# Editing a nanobody against an NfeD-like domain

The target was an NfeD-like C-terminal domain-containing protein from Sulfobacillus, possibly just one domain of it: MSYRPSIDRLTGQSGTVIDTVPGERRGTGVVRVSGELWTAETDWPEALLPQTPVLVVGRSGLRLSVLPERGGSNEAN

The starting binder was a nanobody (VHH): QVQLQESGGGLVQPGGSLRLSCAASGSGFTINIAGWYRQVPGKERELVATITSGGTTLFADSARGRFTISRGNAKNTVYLQMNNLKPEDTAVYYCWSVLSDSSDYLTWGQGTQVTVSS

A model of the two together, with the target as the first chain:
């Protein structure tokens, strides 16, 4: 069976940042999702610091795309 | 070049309800995952609710039990039904989506104000 493995099933799951994920897709960090470590990137404007709770919103190859559960203190939008 | 169009915000009394809508314009894609953030001025944006293409949902603790999220796949639209609204729900609500057409591009709406006040 040529089936995409568990990475495609991670969308919609929560995780936690382990190593800083640079903002604006400027690089990668590391997140833990379902007990496993994954390379991660984010479109969020600011970097996601360790221990930040995140949601998996997609992937690019073996990299997860994530968003923070809370973040951004920009006082206008 | 998808654009998100939000509607349904406004002023409501405590205990009231609002339904926010977020419609994606364009063609040749489907919504892989979408949801809502909200932001009170001077505070962090808070994830409120998400829904995947498979129907899996996740809610912030402050929203659980009062809000529901749904989608109309044929319409490329996501709805946030907010019931029993409280003053602490006052915020700008931002729709977002990730499309499954060619990459996991995140697209944001412009935000819609929800004000809960007596």
């Amino acid at each position: 069976m040529s089936y995409r493995p568990s990475i495609d099933r991670l969308t919609g799951q929560s995780g936690t940042v382990i190593d800083t994920v640079p903002g604006e897709r400027r690089g990668t960090g590391v997140v833990r999702v379902s007990g496993e470590l994954w390379t991660a990137e984010t479109d969020w404007p600011e970097a996601l610091l360790p221990q930040t709770p995140v949601l998996v919103v997609g992937r690019s190859g073996l990299r997860l795309s994530v968003l923070p559960e809370r973040g951004g203190s920009n006082e206008a939008n | 070049q998808v654009q998100l169009q939000e509607s349904g915000g406004g002023l409501v009394q405590p205990g009231g309800s609002l339904r926010l809508s977020c419609a994606a314009s364009g063609s040749g894609f489907t919504i892989n995952i979408a949801g809502w953030y909200r932001q009170v001025p001077g505070k962090e944006r808070e994830l409120v609710a998400t829904i995947t293409s498979g129907g899996t949902t996740l809610f912030a603790d402050s929203a659980r039990g009062r809000f529901t999220i749904s989608r109309g796949n044929a319409k490329n639209t996501v709805y946030l039904q907010m019931n029993n609204l409280k003053p602490e729900d006052t915020a700008v609500y931002y729709c977002w989506s990730v499309l499954s057409d060619s990459s996991d591009y995140l697209t944001w709406g412009q935000g819609t104000q929800v004000t809960v006040s007596s």

Let's begin with the site, numbering each chain sequentially rather than by an antibody scheme. The target offered a hydrophobic patch on its strands, made of L55, V57 and L67, with loop residues such as T11, D43, W44 and E69 around it. The binder met that patch with I33 from CDR1, T50 from CDR2, and W96, V98 and L106 from CDR3. Its framework also took part: Y37, R45 and W108 lay against target W44, while R45 and L47 made backbone hydrogen bonds to target G71 and E69.

Every structure and verdict here came from computed predictions of the interface, and no affinity was measured. In each round, a script edited the best design so far, which we'll call the parent sequence.

## Round 1: V98I

With V98I, in CDR3, the nanobody was predicted to bind far worse. The valine had rested against target V57, whereas the isoleucine variant could not be placed on the target with confidence. Isoleucine is only one carbon larger, so the fit here may have been very snug.

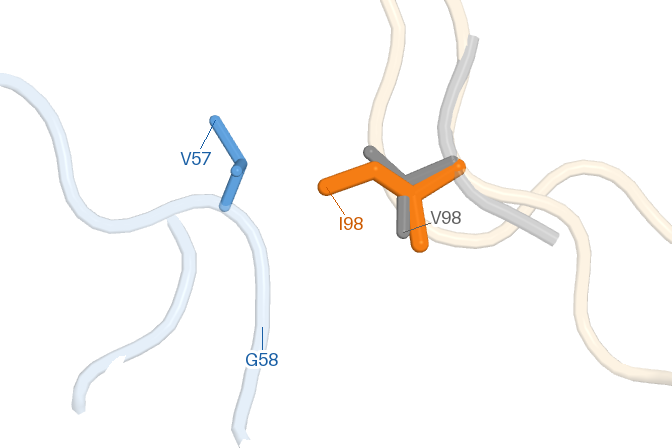
V98I, laid onto the parent's pose near target V57 and G58, with the old side chain gray, the new one orange and target residues blue. The close-ups each come from a single predicted structure, whose polar contacts are dashed; only those that persist from model to model count as bonds in the text.

## Round 2: G54D

G54D, in CDR2, improved the modelled interface and entered the parent sequence. Neither glycine nor aspartate kept steady contact with the target, so the contacts did not explain the gain. A change in loop flexibility or overall charge was one possibility.

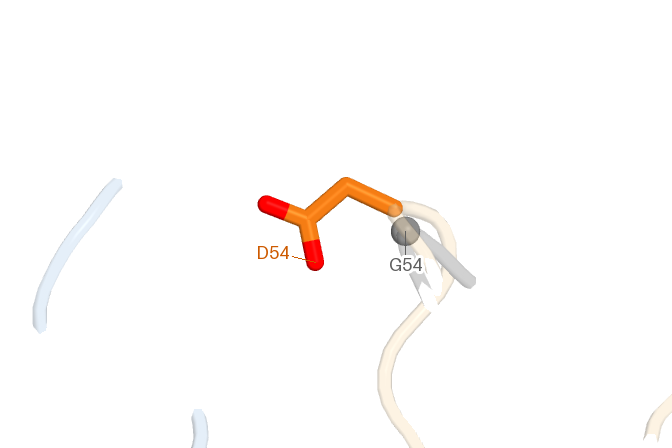
G54D, with no target residue close enough to draw.

## Round 3: T50H

The modelled interface deteriorated sharply with T50H. This CDR2 threonine had sat against target L55, and histidine left no reliable pose. Perhaps its ring was too bulky for the space beside the leucine.

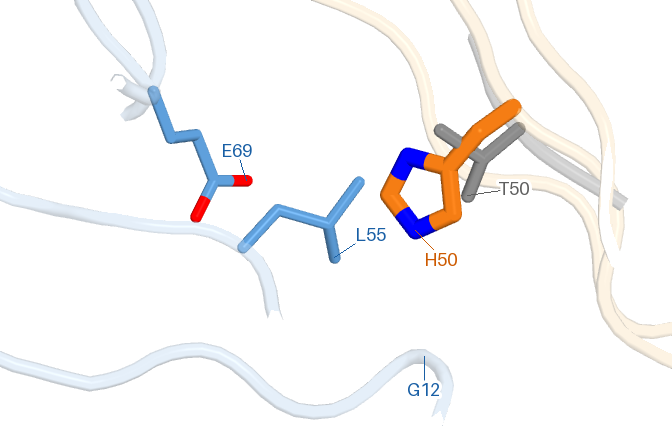
T50H beside target G12, L55 and E69.

## Round 4: L58I + V98I

The pair L58I + V98I was predicted to bind far worse. Binder L58, in CDR2, had only brushed target G12, S14 and L55, and V98 had leaned on target V57. The variant had no dependable placement, but V98I had done that much alone, so we learned little about L58I.

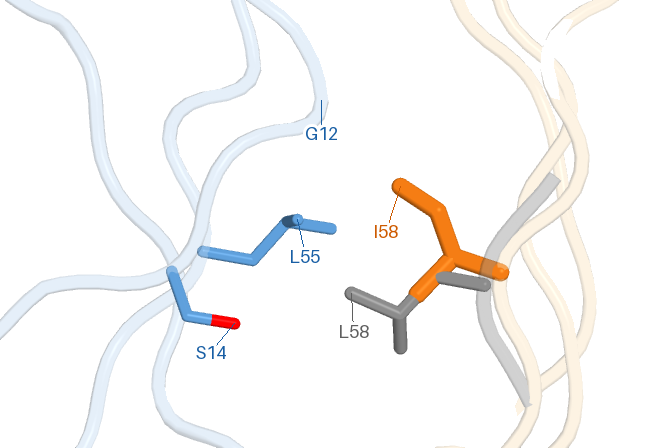
L58I, laid onto the parent's pose near target G12, S14 and L55.

## Round 5: L58F + W96S

L58F + W96S caused a large deterioration in the modelled interface. In the parent, the broad ring of binder W96 had spanned target L55, V57 and L67, while binder L58 sat at the rim. Afterwards, the pose was uncertain. A small, polar serine could hardly cover that patch, but neither edit was tried alone, so the phenylalanine may also have contributed.

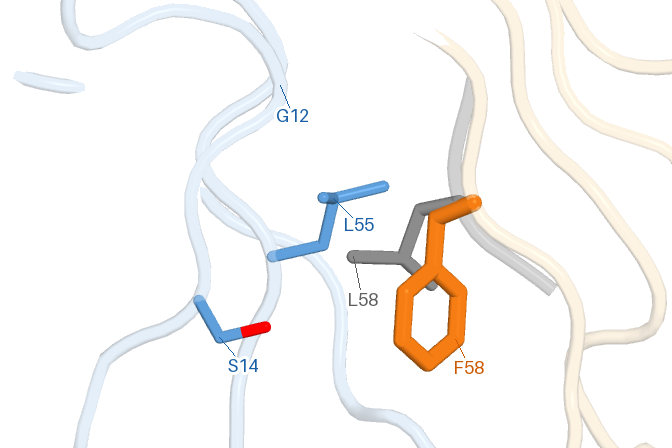
L58F, laid onto the parent's pose near target G12, S14 and L55.

## Round 6: V98D

Predicted binding was far worse with V98D. Valine's nonpolar contact with target V57 gave way to a negative charge near target D43, which presumably repelled it. The pose shifted: binder I33 left target T11, and binder T50 and W96 both left target L55. Binder L58 settled against target T11, G12 and V57, evidently without making up the loss.

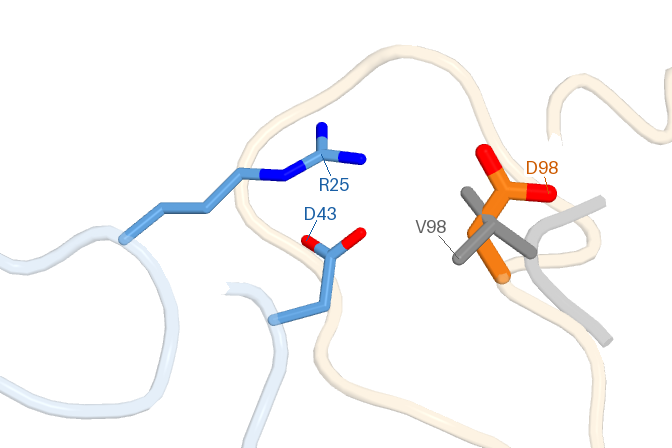
V98D near target R25 and D43, with the old binder laid onto the new pose.

## Round 7: T50G

The T50G variant was predicted to bind worse. Glycine lost the threonine's hold on target L55, although binder L58 now pressed against that leucine. Taken with the histidine result, this suggested that position 50 needed a compact side chain, long enough to reach without crowding.

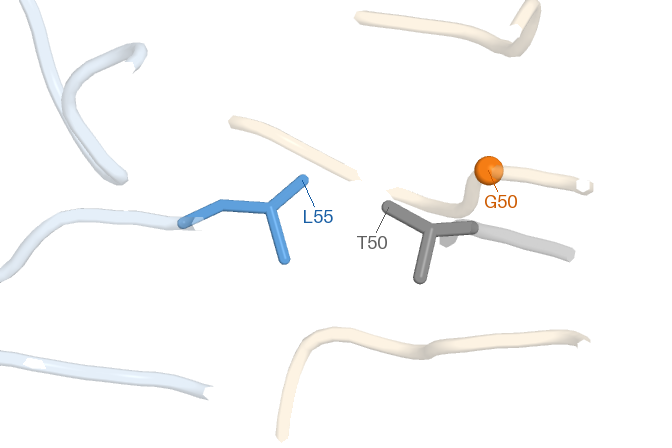
T50G beside target L55.

## Round 8: V98S

With V98S, the modelled interface deteriorated greatly. Where valine had met target V57, serine offered a smaller, polar side chain, and no trustworthy pose emerged. Being small was apparently not enough; valine's hydrophobic surface seemed to matter too.

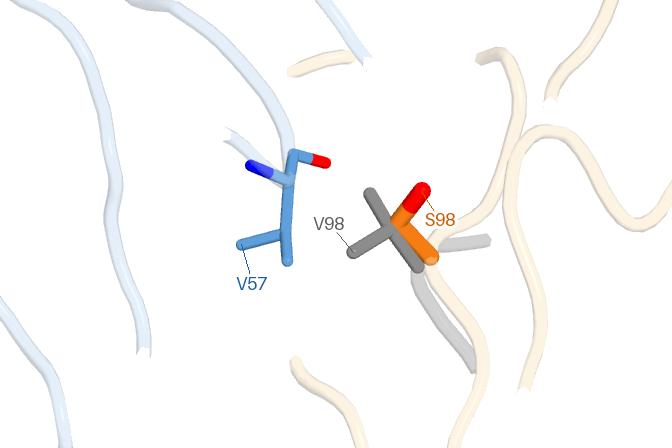
V98S, laid onto the parent's pose beside target V57.

## Round 9: I33V + D104Q

Together, I33V + D104Q were predicted to bind far worse. Binder I33 had touched target T11 and V57, while D104, in CDR3, only grazed target R59 in this parent. The variant's placement was too uncertain to read new contacts. Shortening a hydrophobic side chain and removing a charge near an arginine were both plausible costs, and this round could not separate them.

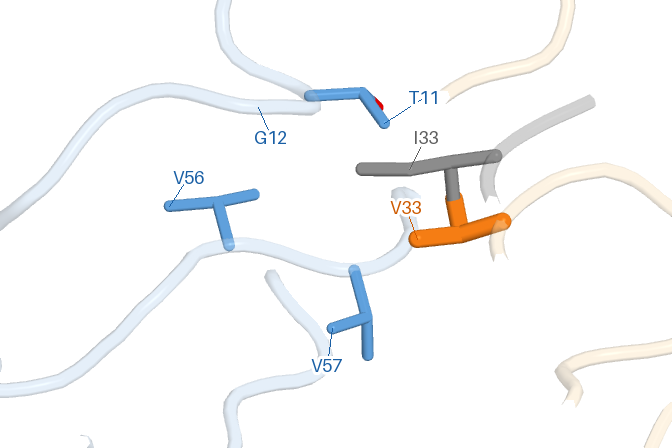
I33V beside target T11, G12, V56 and V57.

## Round 10: D104E

The nanobody was predicted to bind better with D104E, which joined G54D in the parent sequence. Aspartate had lightly touched target R59, and glutamate lightly touched both G58 and R59. The longer side chain may have carried its charge more comfortably near the arginine, but such faint contacts explained little.

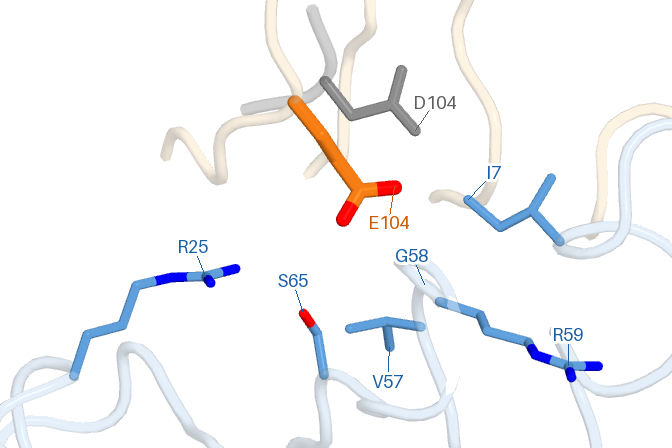
D104E among target residues including R25, G58, R59 and S65.

## Round 11: E104P

E104P made the modelled interface deteriorate. Yet where glutamate had merely skimmed the target, proline lay against target G58, R59 and S60, and its backbone hydrogen-bonded to target R25. Binder L106 also gained a backbone hydrogen bond to target D43. The contacts did not account for the decline, a reminder that touching more of a target need not help.

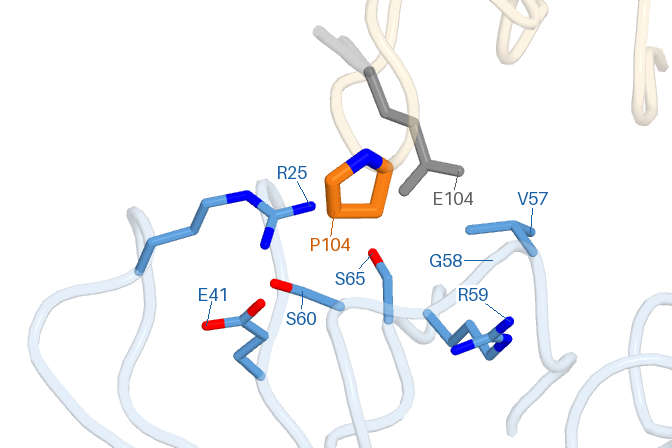
E104P among target residues including R25, G58, R59 and S60.

## Round 12: N32D

Predicted binding became worse with N32D, in CDR1. Asparagine had made glancing contact with target T11, and aspartate made no lasting contact at all. So small a loss left the cause unclear, though the added charge may have been unwelcome here.

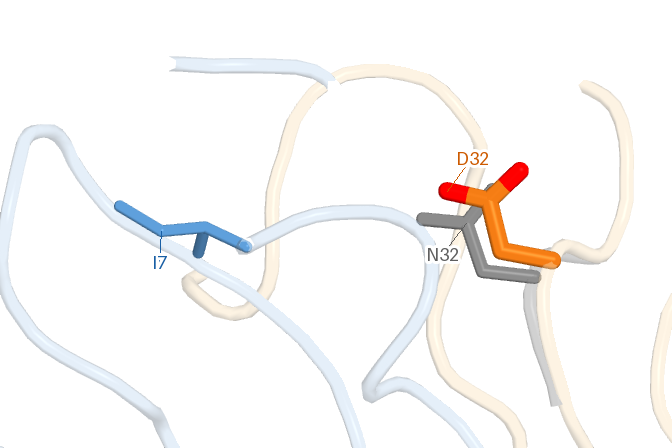
N32D near target I7.

## Round 13: Y105F

Y105F left the modelled interface essentially unchanged, and the parent kept its tyrosine. Neither ring at this CDR3 position engaged the target steadily, so the hydroxyl probably had little to do in that pose.

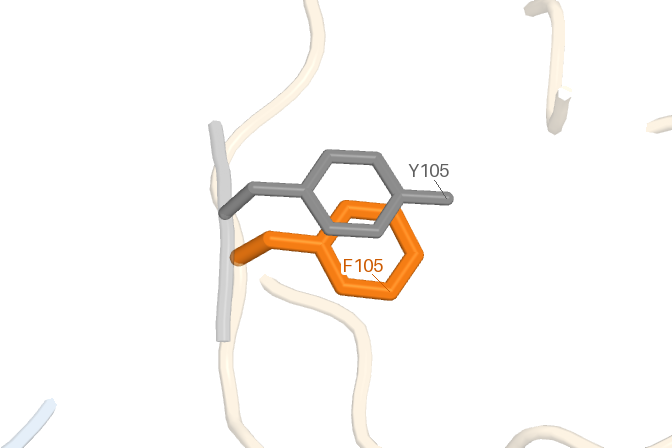
Y105F, with no target residue within drawing range.

## Round 14: E104P + L106P

The modelled interface improved with E104P + L106P, and both edits passed into the parent sequence. In place of glutamate's light touch, P104 nestled against target G58, R59, S60 and S65, with a backbone hydrogen bond to S65. P106 kept the leucine's contacts with target D43 and L67. Between the prolines, binder Y105 now met target R25 and E41, hydrogen-bonding to E41.

Proline restricts the backbone, so the pair may have held CDR3 in a shape that presented the tyrosine. Recall that E104P alone had scored as a loss against this same parent. L106P was never tried alone, so the gain could have come from that edit or from the combination.

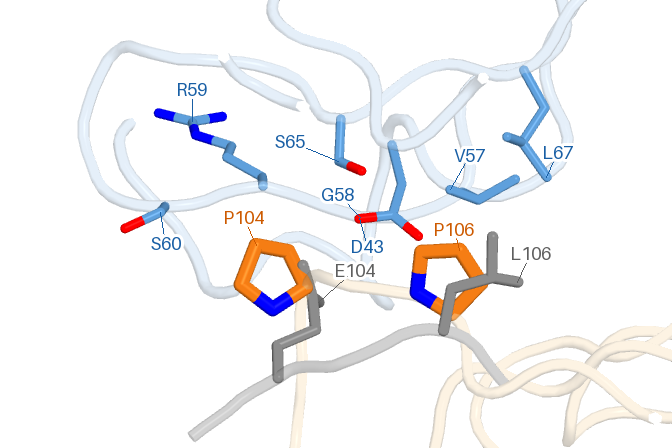
E104P + L106P against target residues including D43, G58, R59, S60, S65 and L67.

## Round 15: G55D

With G55D, in CDR2, predicted binding stayed about the same, and the edit was not kept. Neither residue held a contact with the target. The benefit of aspartate at neighbouring position 54 therefore did not seem to be a general reward for negative charge.

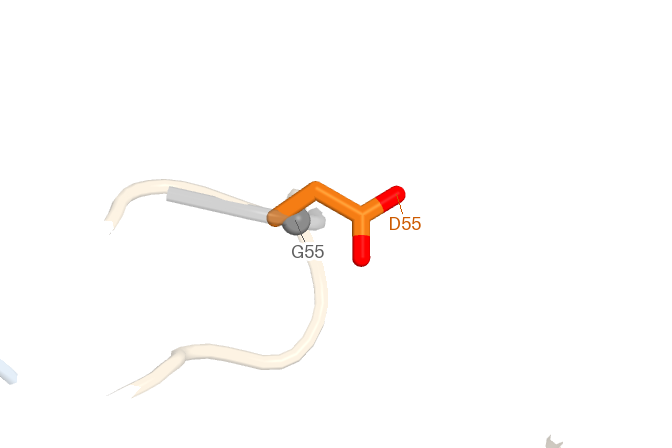
G55D, with no target residue near enough to show.

## Round 16: V98Y

The V98Y variant was predicted to bind far worse. Tyrosine preserved valine's contact with target V57 and added a hydrogen bond to target D43. However, binder P104 came away from target G58 and R59, and binder E46 lost its contact with target R70. The large ring had probably been accommodated at the expense of the surrounding fit.

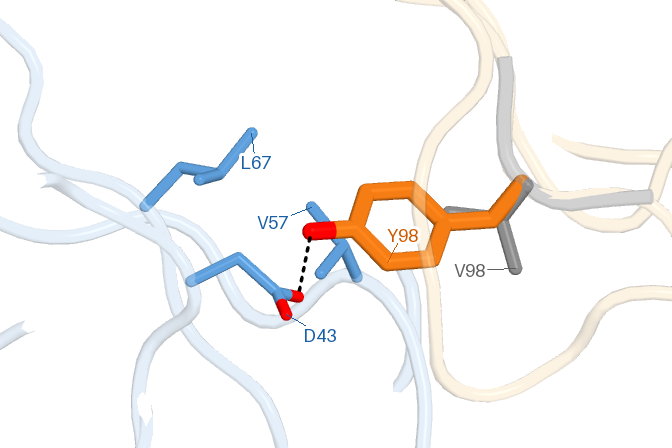
V98Y beside target D43, V57 and L67.

## The resulting design

The best design came from round 14. It carried G54D + D104P + L106P relative to the start, had a confidently modelled interface, and was predicted to bind far better than the starting nanobody.

Its sequence was: QVQLQESGGGLVQPGGSLRLSCAASGSGFTINIAGWYRQVPGKERELVATITSDGTTLFADSARGRFTISRGNAKNTVYLQMNNLKPEDTAVYYCWSVLSDSSPYPTWGQGTQVTVSS

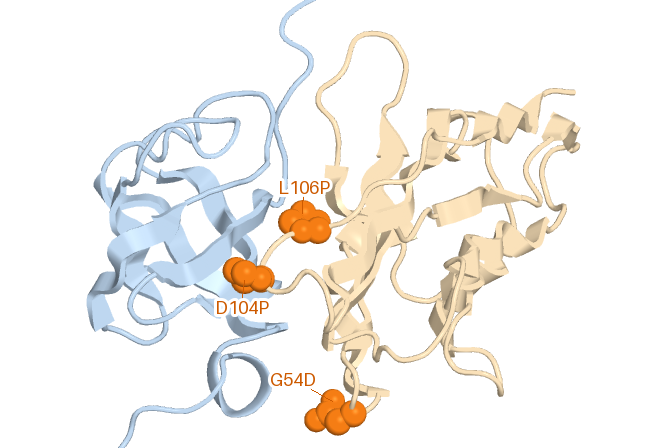
The final complex, with the target pale blue, the binder pale orange and side chains that differ from the start as orange spheres.

## What this target wants from a binder

The predictions favored close coverage of target L55, V57 and L67. On the binder, that meant valine at 98, where larger, smaller and charged replacements all fared far worse, and compact threonine at 50. The broad W96 and hydrophobic I33 also covered this patch, although they were changed only in pairs.

Around that core, the favored design used its framework, which no round tested. Binder Y37, R45 and W108 met target W44, the backbones of R45 and L47 bonded to target G71 and E69, and E46 formed a salt bridge with target R70. In CDR3, the predictions preferred prolines at 104 and 106 together, flanking a tyrosine that could hydrogen-bond to target E41. They also preferred aspartate at 54, for reasons the contacts did not reveal.

They argued against extra bulk at binder positions 50 and 98, stripping the side chain from 50, aspartate at 32 or 98, and proline at 104 on its own. Above all, they favored keeping the fit over the hydrophobic patch intact while reshaping the loop at its edge.